Scientist: The binder covers a patch of strands and adjoining loops on a Tannerella FAD-binding FR-type domain-containing protein.

The target is: MKEIRLNQVREREWISESFAPEKAAITLRVEFEAQTPGNSLVVERSITGTDWVVAAIVAGYGSDARTQEFGVDGITRGQQLRLVAGAPAKGMYIE

The starting minibinder is: GKRRKRVTRTELVRATPQESSRKFSRAIFDLSEDFQAESISARLFREGDKVVALLTASKDVEV

Predicted starting complex, target first:
Amino acid sequence: MKEIRLNQVREREWISESFAPEKAAITLRVEFEAQTPGNSLVVERSITGTDWVVAAIVAGYGSDARTQEFGVDGITRGQQLRLVAGAPAKGMYIE
Amino acid sequence: GKRRKRVTRTELVRATPQESSRKFSRAIFDLSEDFQAESISARLFREGDKVVALLTASKDVEV
């Protein structure tokens, strides 16, 4: 299991350090600090480390949901990923 | 007893690739607040040089 820390870069934007899985698929878990319906998570990918494209959106939850757990696949060797959240959160993944 | 009805609202959000994450996150938050959604789903498409998110918000209401 690898932990992913998200850092606030501006109002309502938390971005993680990039990470590079060795396998083509991971299981990703994200836990938000608060249960709010407007929470969102975007997974971005990049081979350059500077040009990021959206790979997945996991949209907001009902009022009781704090945690998202889902698979991310189609990861190629050398590809970097990062997480972008609209609220304070932390993540982790396994391969 | 009480009756409940599922209400939905959809929105399309178009963004350049560089702005897409920030713009989609803002749109999800705003839709949740404005509609008081219980859940929101998203589907991604491309439309020319734009990334498009189709957001579907839903909630149950008492009638």
């Amino acid at each position: 299991m690898k932990e992913i820390r998200l850092n606030q870069v501006r109002e309502r934007e938390w971005i993680s350090e990039s990470f590079a899985p060795e396998k083509a698929a991971i299981t990703l878990r994200v836990e938000f600090e608060a249960q709010t319906p407007g929470n969102s998570l975007v997974v971005e990918r990049s081979i350059t480390g500077t040009d990021w494209v959206v790979a997945a959106i996991v949209a907001g939850y009902g009022s009781d949901a704090r945690t998202q757990e889902f698979g991310v696949d189609g990861i190629t060797r050398g590809q970097q990923l990062r997480l972008v959240a609209g609220a304070p959160a932390k993540g982790m993944y396994i391969e | 007893g009480k009756r409940r009805k599922r209400v939905t609202r959809t929105e399309l959000v178009r963004a350049t690739p560089q702005e897409s994450s920030r713009k989609f996150s803002r749109a999800i938050f705003d839709l949740s607040e404005d509609f008081q959604a219980e859940s929101i789903s998203a589907r991604l498409f491309r439309e020319g040089d734009k990334v498009v998110a189709l957001l579907t918000a839903s909630k149950d209401v008492e009638v």

Colleague: All structures and binding effects here are computed estimates, not measurements. The binder's first helix lies across target Glu44, Val84, Ser40, Arg12 and Pro37. A binder loop pairs with the backbone of target Gly60 and Gly62, and the binder's second strand covers target Val54, Ala56 and Ile57.

Scientist: Would you expect p.Ser32Thr, in the helix, to loosen the binder's hold?

Colleague: Yes, the predicted hold loosens. Binder Ser32 rests on target Pro37 and hydrogen-bonds to the Gly38 backbone. Threonine's extra methyl may crowd that loop, but the variant has no reliable placement to confirm it.

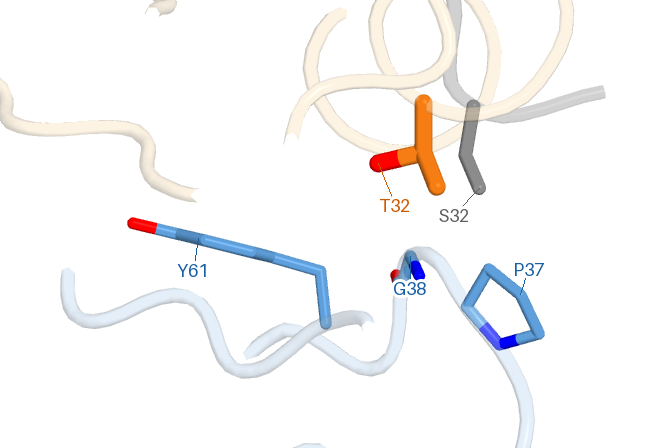
The p.Ser32Thr substitution near target Pro37, Gly38 and Tyr61, with the old side chain gray, the new orange and target residues blue. In every panel, a dashed line is a polar contact in that particular model; the description keeps to bonds found in a majority of the models.

Scientist: Does p.Phe24Pro/p.Arg26Phe bind more tightly or more loosely than the running best?

Colleague: More loosely, as modelled, and its position is uncertain. Binder Phe24 normally covers target Ile57. Proline removes that ring and may distort the helix, perhaps outweighing any relief from removing binder Arg26's charge beside target Arg12.

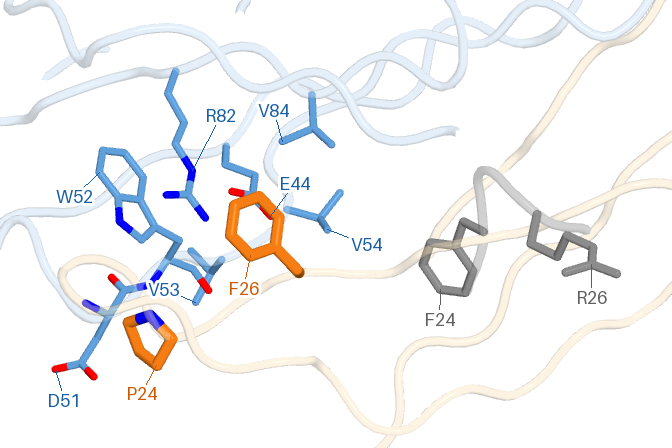
The p.Phe24Pro/p.Arg26Phe variant laid onto the earlier pose, with target Glu44, Val54 and Val84.

Scientist: Is the effect of p.Phe24Trp/p.Phe29Trp/p.Leu44Trp on affinity positive, negative or null?

Colleague: Negative, in the prediction. Binder Phe24 and the strand's Leu44 share target Ile57, while binder Phe29 lies against target Arg12. Three tryptophans may be too bulky, though their contacts are unresolved.

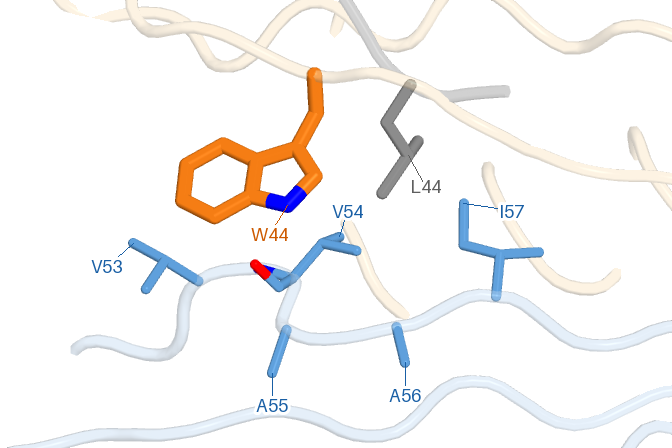
The p.Leu44Trp substitution beside target Val54, Ala56 and Ile57.

Scientist: Would p.Ala37Gly/p.Ile40Met, in the binder's loop, weaken its hold?

Colleague: Yes, it is expected to. Binder Ala37 grazes target Pro37, and binder Ile40 sits on target Ala59 while bonding backbone to backbone with Gly60. Both replacements add flexibility, which might unsettle that pairing; no dependable arrangement emerges.

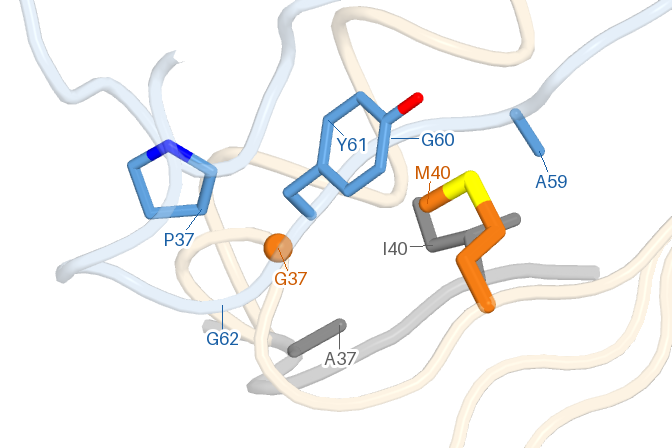
The p.Ala37Gly/p.Ile40Met variant laid onto the earlier pose, with target Pro37, Ala59 and Gly60.

Scientist: Is p.Ser25Arg/p.Ser41Asp tighter or looser?

Colleague: Neither; predicted binding is about the same, so the starting design stays. Binder position 25 trades a hydrogen bond to target Ser40 for packing against Val42 and Val84 and a salt bridge to Glu13. On the binder's strand, position 41 loses a faint touch on target Ala59. The contacts don't explain the lack of gain.

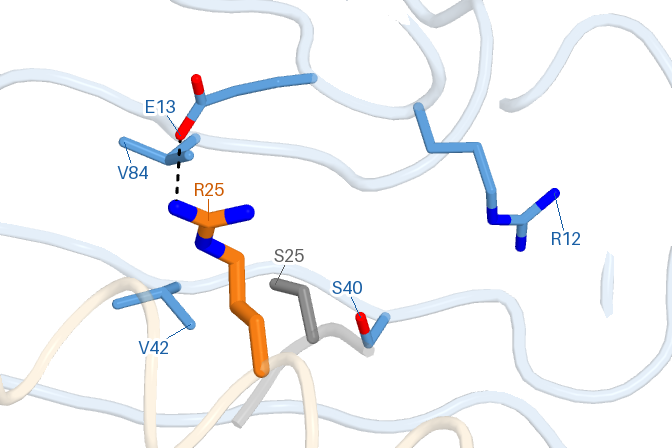
The p.Ser25Arg substitution among target Glu13, Ser40, Val42 and Val84.

Scientist: What is the effect of p.Ser20Ala/p.Ile40Val on affinity?

Colleague: Positive, as computed, and this becomes the running best. In the binder's helix, Ala20 settles against target Val54, which serine only brushed, and binder Pro17 gains target Val53. Binder Val40 keeps isoleucine's contacts with target Ala59 and Gly60. This variant alone cannot apportion the credit.

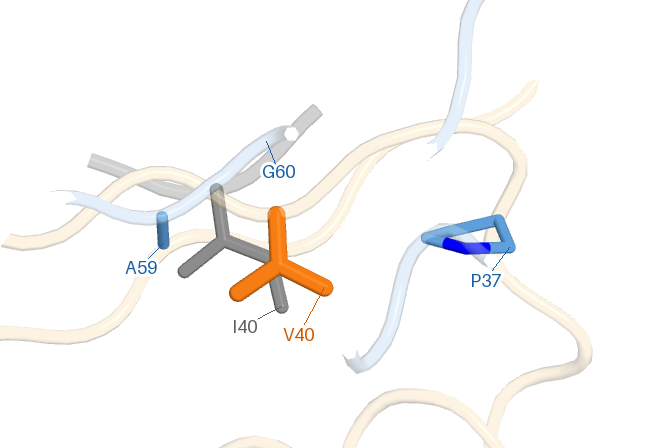
The p.Ile40Val substitution beside target Pro37, Ala59 and Gly60.

Scientist: Would you expect p.Phe29Ala to loosen the hold?

Colleague: Yes, the modelled hold loosens, leaving no clear docking position. Binder Phe29 lies against target Arg12. An aromatic ring suits arginine's flat, charged end, and alanine is probably too short to replace it.

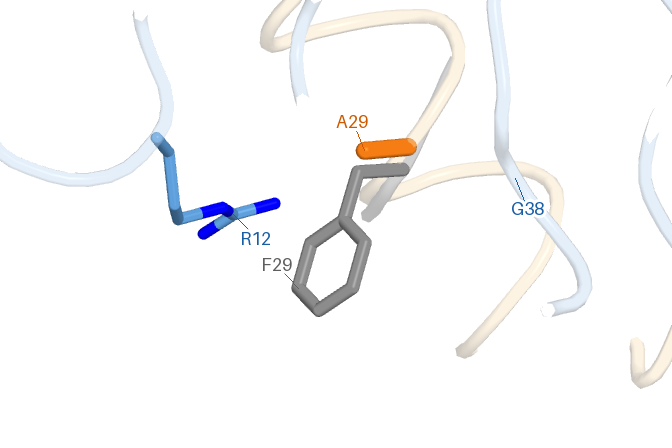
The p.Phe29Ala substitution near target Arg12 and Gly38.

Scientist: Does p.Ile28His/p.Phe29Thr bind more tightly or more loosely?

Colleague: Far more loosely, by prediction. From the helix, binder Ile28 nestles among target Gly38, Ser40, Ile57 and Ala59. The new contacts are unknown, but burying a polar histidine there plausibly compounds the loss of the neighbouring ring.

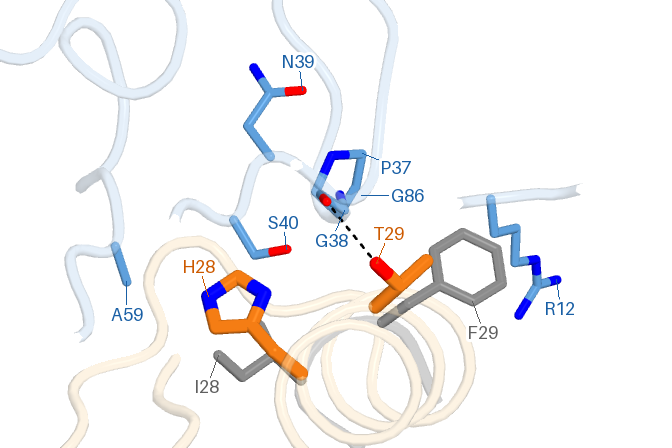
The p.Ile28His/p.Phe29Thr substitutions with target Arg12, Gly38, Ser40 and Ala59.

Scientist: Is p.Ala37Gly/p.Val40Ile positive, negative or null for affinity?

Colleague: The expected effect is negative, with an uncertain pose. Glycine removes the binder methyl that skims target Pro37, while isoleucine restores bulk over target Ala59. Either could be responsible.

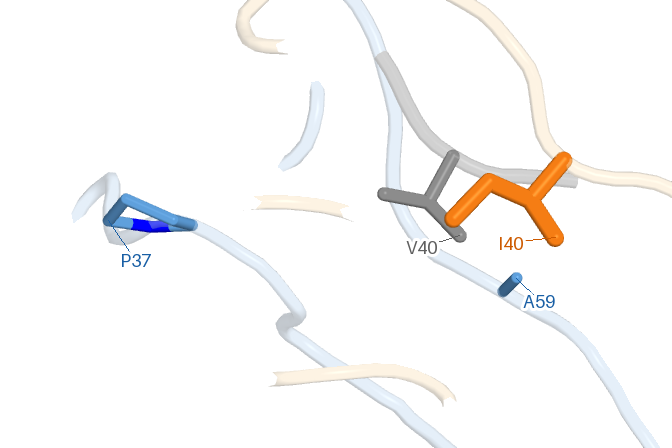
The p.Val40Ile substitution near target Pro37 and Ala59.

Scientist: Would p.Gln18Ala/p.Arg22Lys/p.Arg26Leu, all in the helix, loosen the hold?

Colleague: Yes, that is the prediction. Binder Gln18 and Arg26 only graze target Trp52 and Arg12, respectively, whereas binder Arg22 forms a salt bridge with target Glu13. Lysine keeps the charge but may reach less well, a tentative reading with three changes and no trustworthy complex.

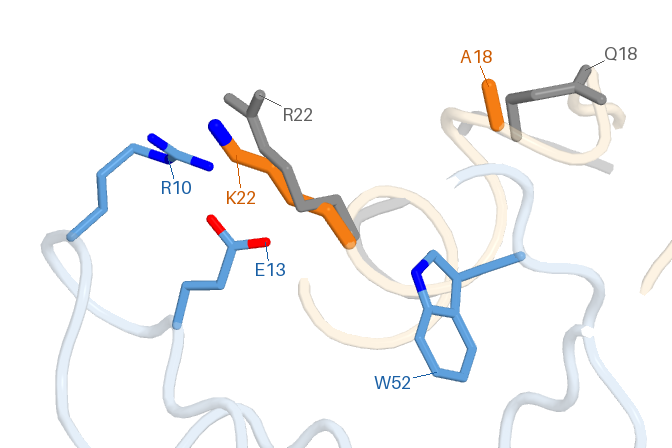
The p.Gln18Ala/p.Arg22Lys substitutions with target Arg10, Glu13 and Trp52.

Scientist: Is p.Val40Ile alone tighter or looser than the running best?

Colleague: Looser, as modelled. This isolates binder position 40 and suggests valine contributed to the earlier gain. It may fit more neatly over target Ala59, although the contacts don't show why: isoleucine makes the same ones in the starting design and cannot be placed reliably here.

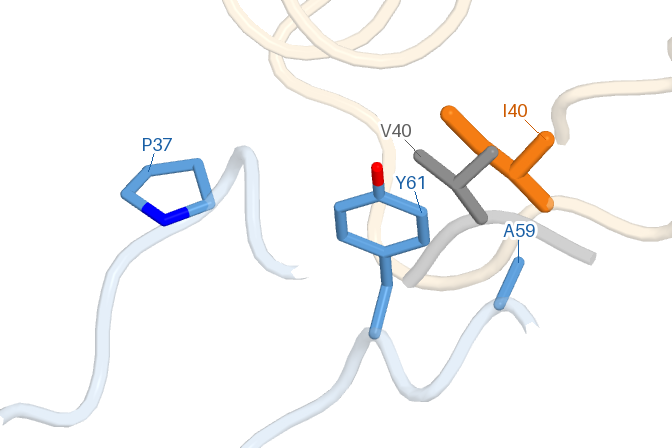
The p.Val40Ile substitution with target Pro37, Ala59 and Tyr61.

Scientist: Which way does p.Arg22Tyr/p.Ile28Val move affinity?

Colleague: Sharply down, in the prediction. Tyrosine cannot keep the salt bridge to target Glu13, and valine may underfill the space by target Ser40, Ile57 and Ala59. Both are inferences, since the binding geometry is unsettled.

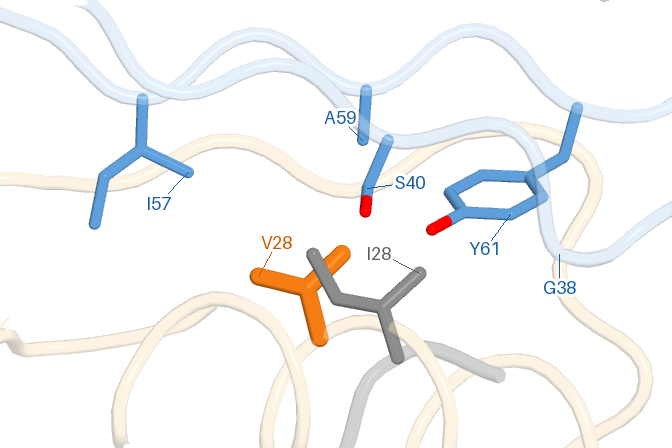
The p.Ile28Val substitution among target Gly38, Ser40, Ile57 and Ala59.

Scientist: Would you expect p.Ser32Leu/p.Val40Ser to loosen the hold?

Colleague: Yes, the computed hold is far weaker, with no convincing fit. Leucine lacks the hydroxyl that bonds to target Gly38, and serine offers target Ala59 little nonpolar surface. Each site probably receives unsuitable chemistry.

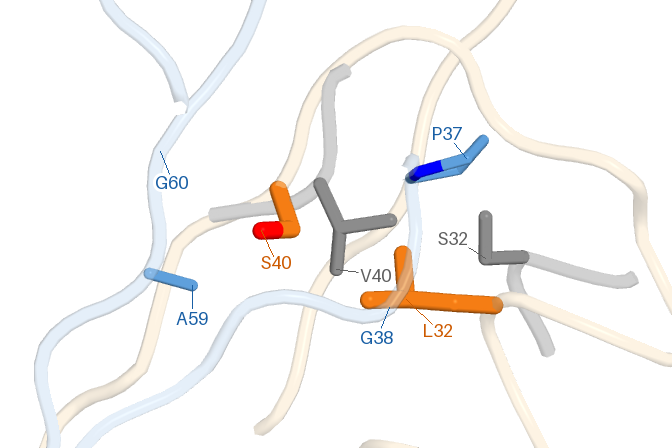
The p.Ser32Leu/p.Val40Ser substitutions beside target Pro37, Gly38, Ala59 and Gly60.

Scientist: Does p.Ser25Leu bind more tightly or more loosely?

Colleague: Far more tightly, by prediction, making it the running best. Binder Ser25 hardly reaches target Ser40 and Val42, whereas leucine packs against both, plus Leu41, Val84 and Ala85. It probably buries a largely hydrophobic patch that serine leaves uncovered and charged arginine suits less well. Binder Phe24 also gains target Val54, although binder Pro17 and Ala20 lose their packing and Ser32 its hydrogen bond.

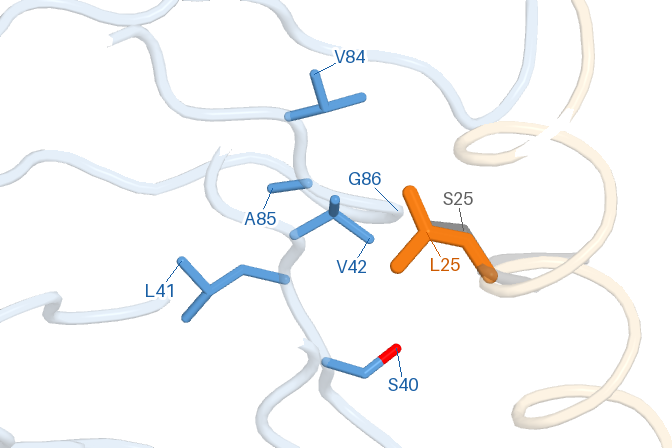
The p.Ser25Leu substitution among target Ser40, Leu41, Val42, Val84 and Ala85.

Scientist: Is the effect of p.Phe24His positive, negative or null?

Colleague: Strongly negative for predicted affinity. Binder Phe24 spans target Val54 and Ile57, while histidine keeps only Ile57. A smaller, polar ring seems a poor partner for these hydrocarbon side chains.

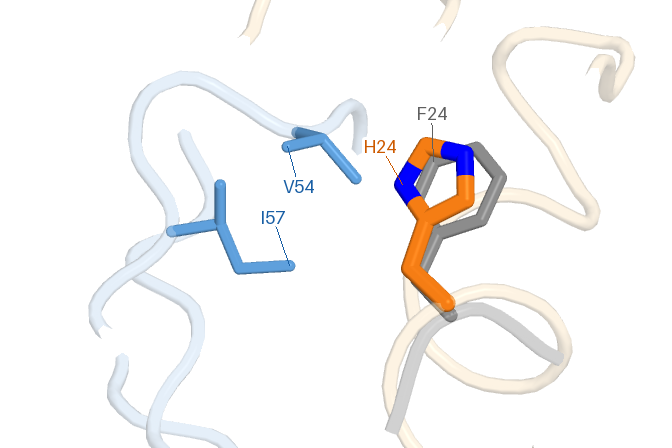
The p.Phe24His substitution beside target Val54 and Ile57.

Scientist: Would p.Ser21Thr/p.Glu33Ala/p.Ser41Lys loosen the hold?

Colleague: No, the modelled hold tightens greatly, and all three join the running best. In the helix, binder Thr21 keeps serine's hydrogen bond to target Glu44 and its contacts with Val42 and Val84, and adds packing against Glu44. Binder Ala33 meets target Pro37, where glutamate had no lasting contact. Binder Lys41, like the serine before it, has no steady partner. Binder Leu44 shifts from target Ala56 to Ala55, and binder Leu25 loses target Ala85. Closer helix packing may explain the gain, but no substitution is isolated.

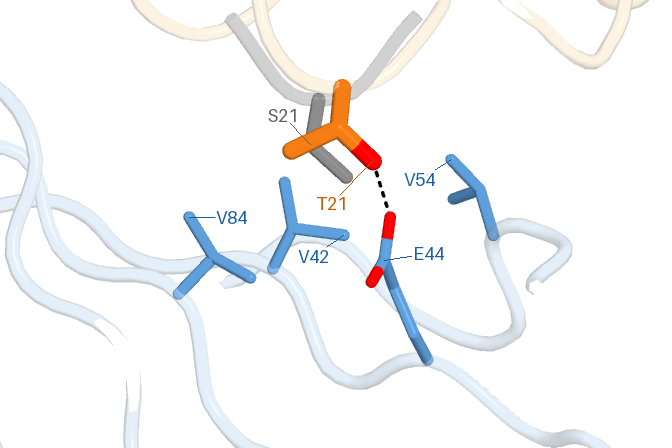
The p.Ser21Thr substitution among target Val42, Glu44, Val54 and Val84.

Scientist: Is p.Arg22Glu/p.Leu25Ser tighter or looser?

Colleague: Far looser in the prediction, which finds no firm placement. Glutamate would face target Glu13 with a like charge instead of a salt bridge, and serine presumably uncovers target Val42 and Val84 again.

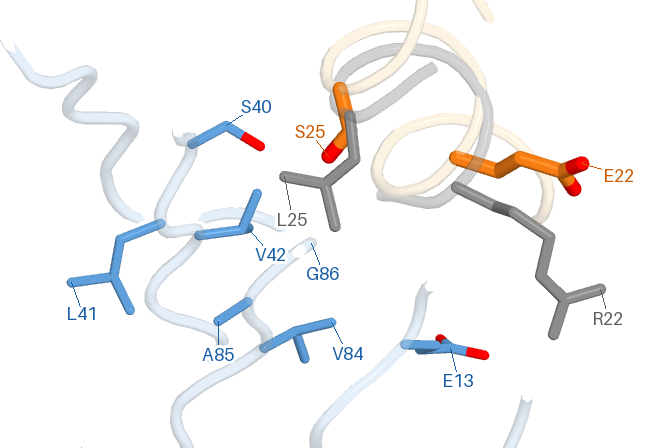
The p.Arg22Glu/p.Leu25Ser substitutions with target Glu13, Ser40, Val42 and Val84.

Scientist: What does p.Phe24Gly/p.Leu25Phe do to affinity?

Colleague: Predicted affinity falls steeply, and the pose is doubtful. Glycine strips the ring from over target Ile57 and tends to destabilize helices. Phenylalanine might overfill leucine's place at target Val42 and Val84, but its own effect is unknown.

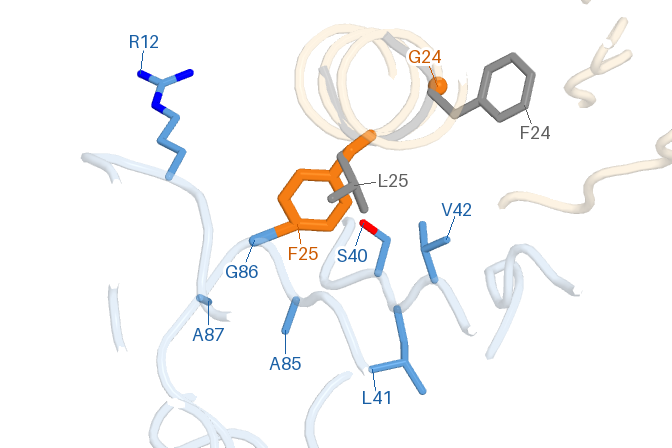
The p.Phe24Gly/p.Leu25Phe substitutions near target Ser40, Leu41, Val42 and Ala85.

Scientist: Would you expect p.Phe24Trp/p.Ala37Arg/p.Arg46Leu to loosen the hold?

Colleague: Yes, greatly, as computed. Tryptophan may crowd target Ile57, and arginine may not fit where binder Ala37 lightly meets target Gly60 and Tyr61. Arg46, on the binder's strand, has no stable target contact to lose. Without a credible complex, the cause stays open.

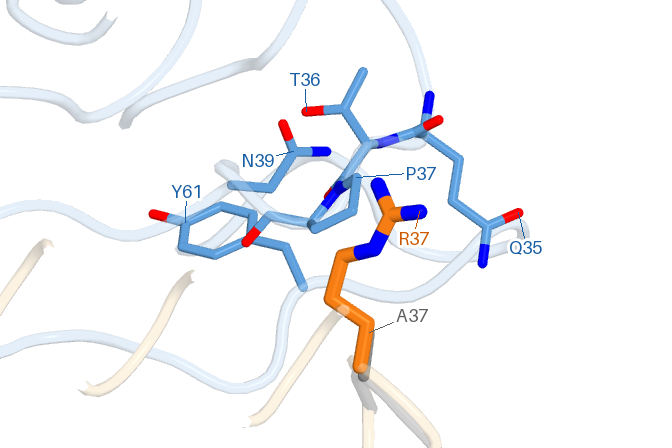
The p.Ala37Arg substitution, with the variant laid onto the earlier pose, near target Thr36, Pro37 and Tyr61.

Scientist: Which design is best overall?

Colleague: The one carrying p.Ser20Ala/p.Ser21Thr/p.Ser25Leu/p.Glu33Ala/p.Ile40Val/p.Ser41Lys. It is predicted to bind far better than the start, with a confidently modelled interface.

Its sequence is: GKRRKRVTRTELVRATPQEATRKFLRAIFDLSADFQAESVKARLFREGDKVVALLTASKDVEV

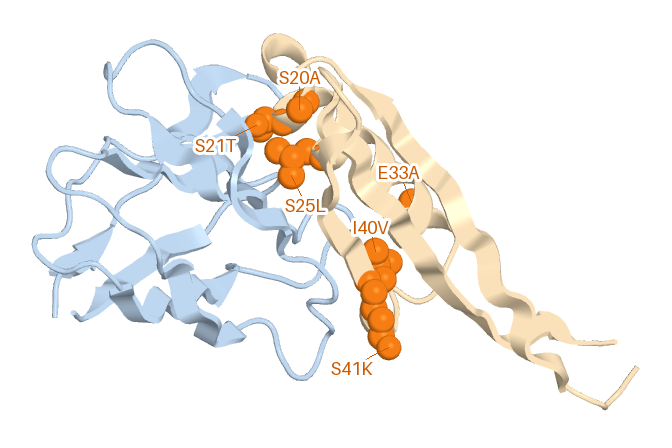
The whole final complex, with the target pale blue, the binder pale orange and side chains that differ from the start as orange spheres.

Scientist: What does this target want from a binder?

Colleague: The predictions favor a helix with a closely fitted hydrophobic face. Single substitutions support binder Leu25 over target Val42 and Val84, binder Phe24 on target Ile57, and binder Phe29 against target Arg12. They also favor serine over threonine at binder position 32, beside target Pro37, and valine over isoleucine at binder position 40, where the loop covers target Ala59 and pairs with Gly60.

With less certainty, because the evidence comes from combined changes, they favor aliphatic Ile28 and Leu44 and a small Ala33 on the binder. The same goes for two polar anchors, binder Thr21 bonding to target Glu44 and binder Arg22 bridging to target Glu13.

They argue against small or polar replacements on the hydrophobic face, proline or glycine in the helix, and extra bulk such as tryptophan at sites already filled.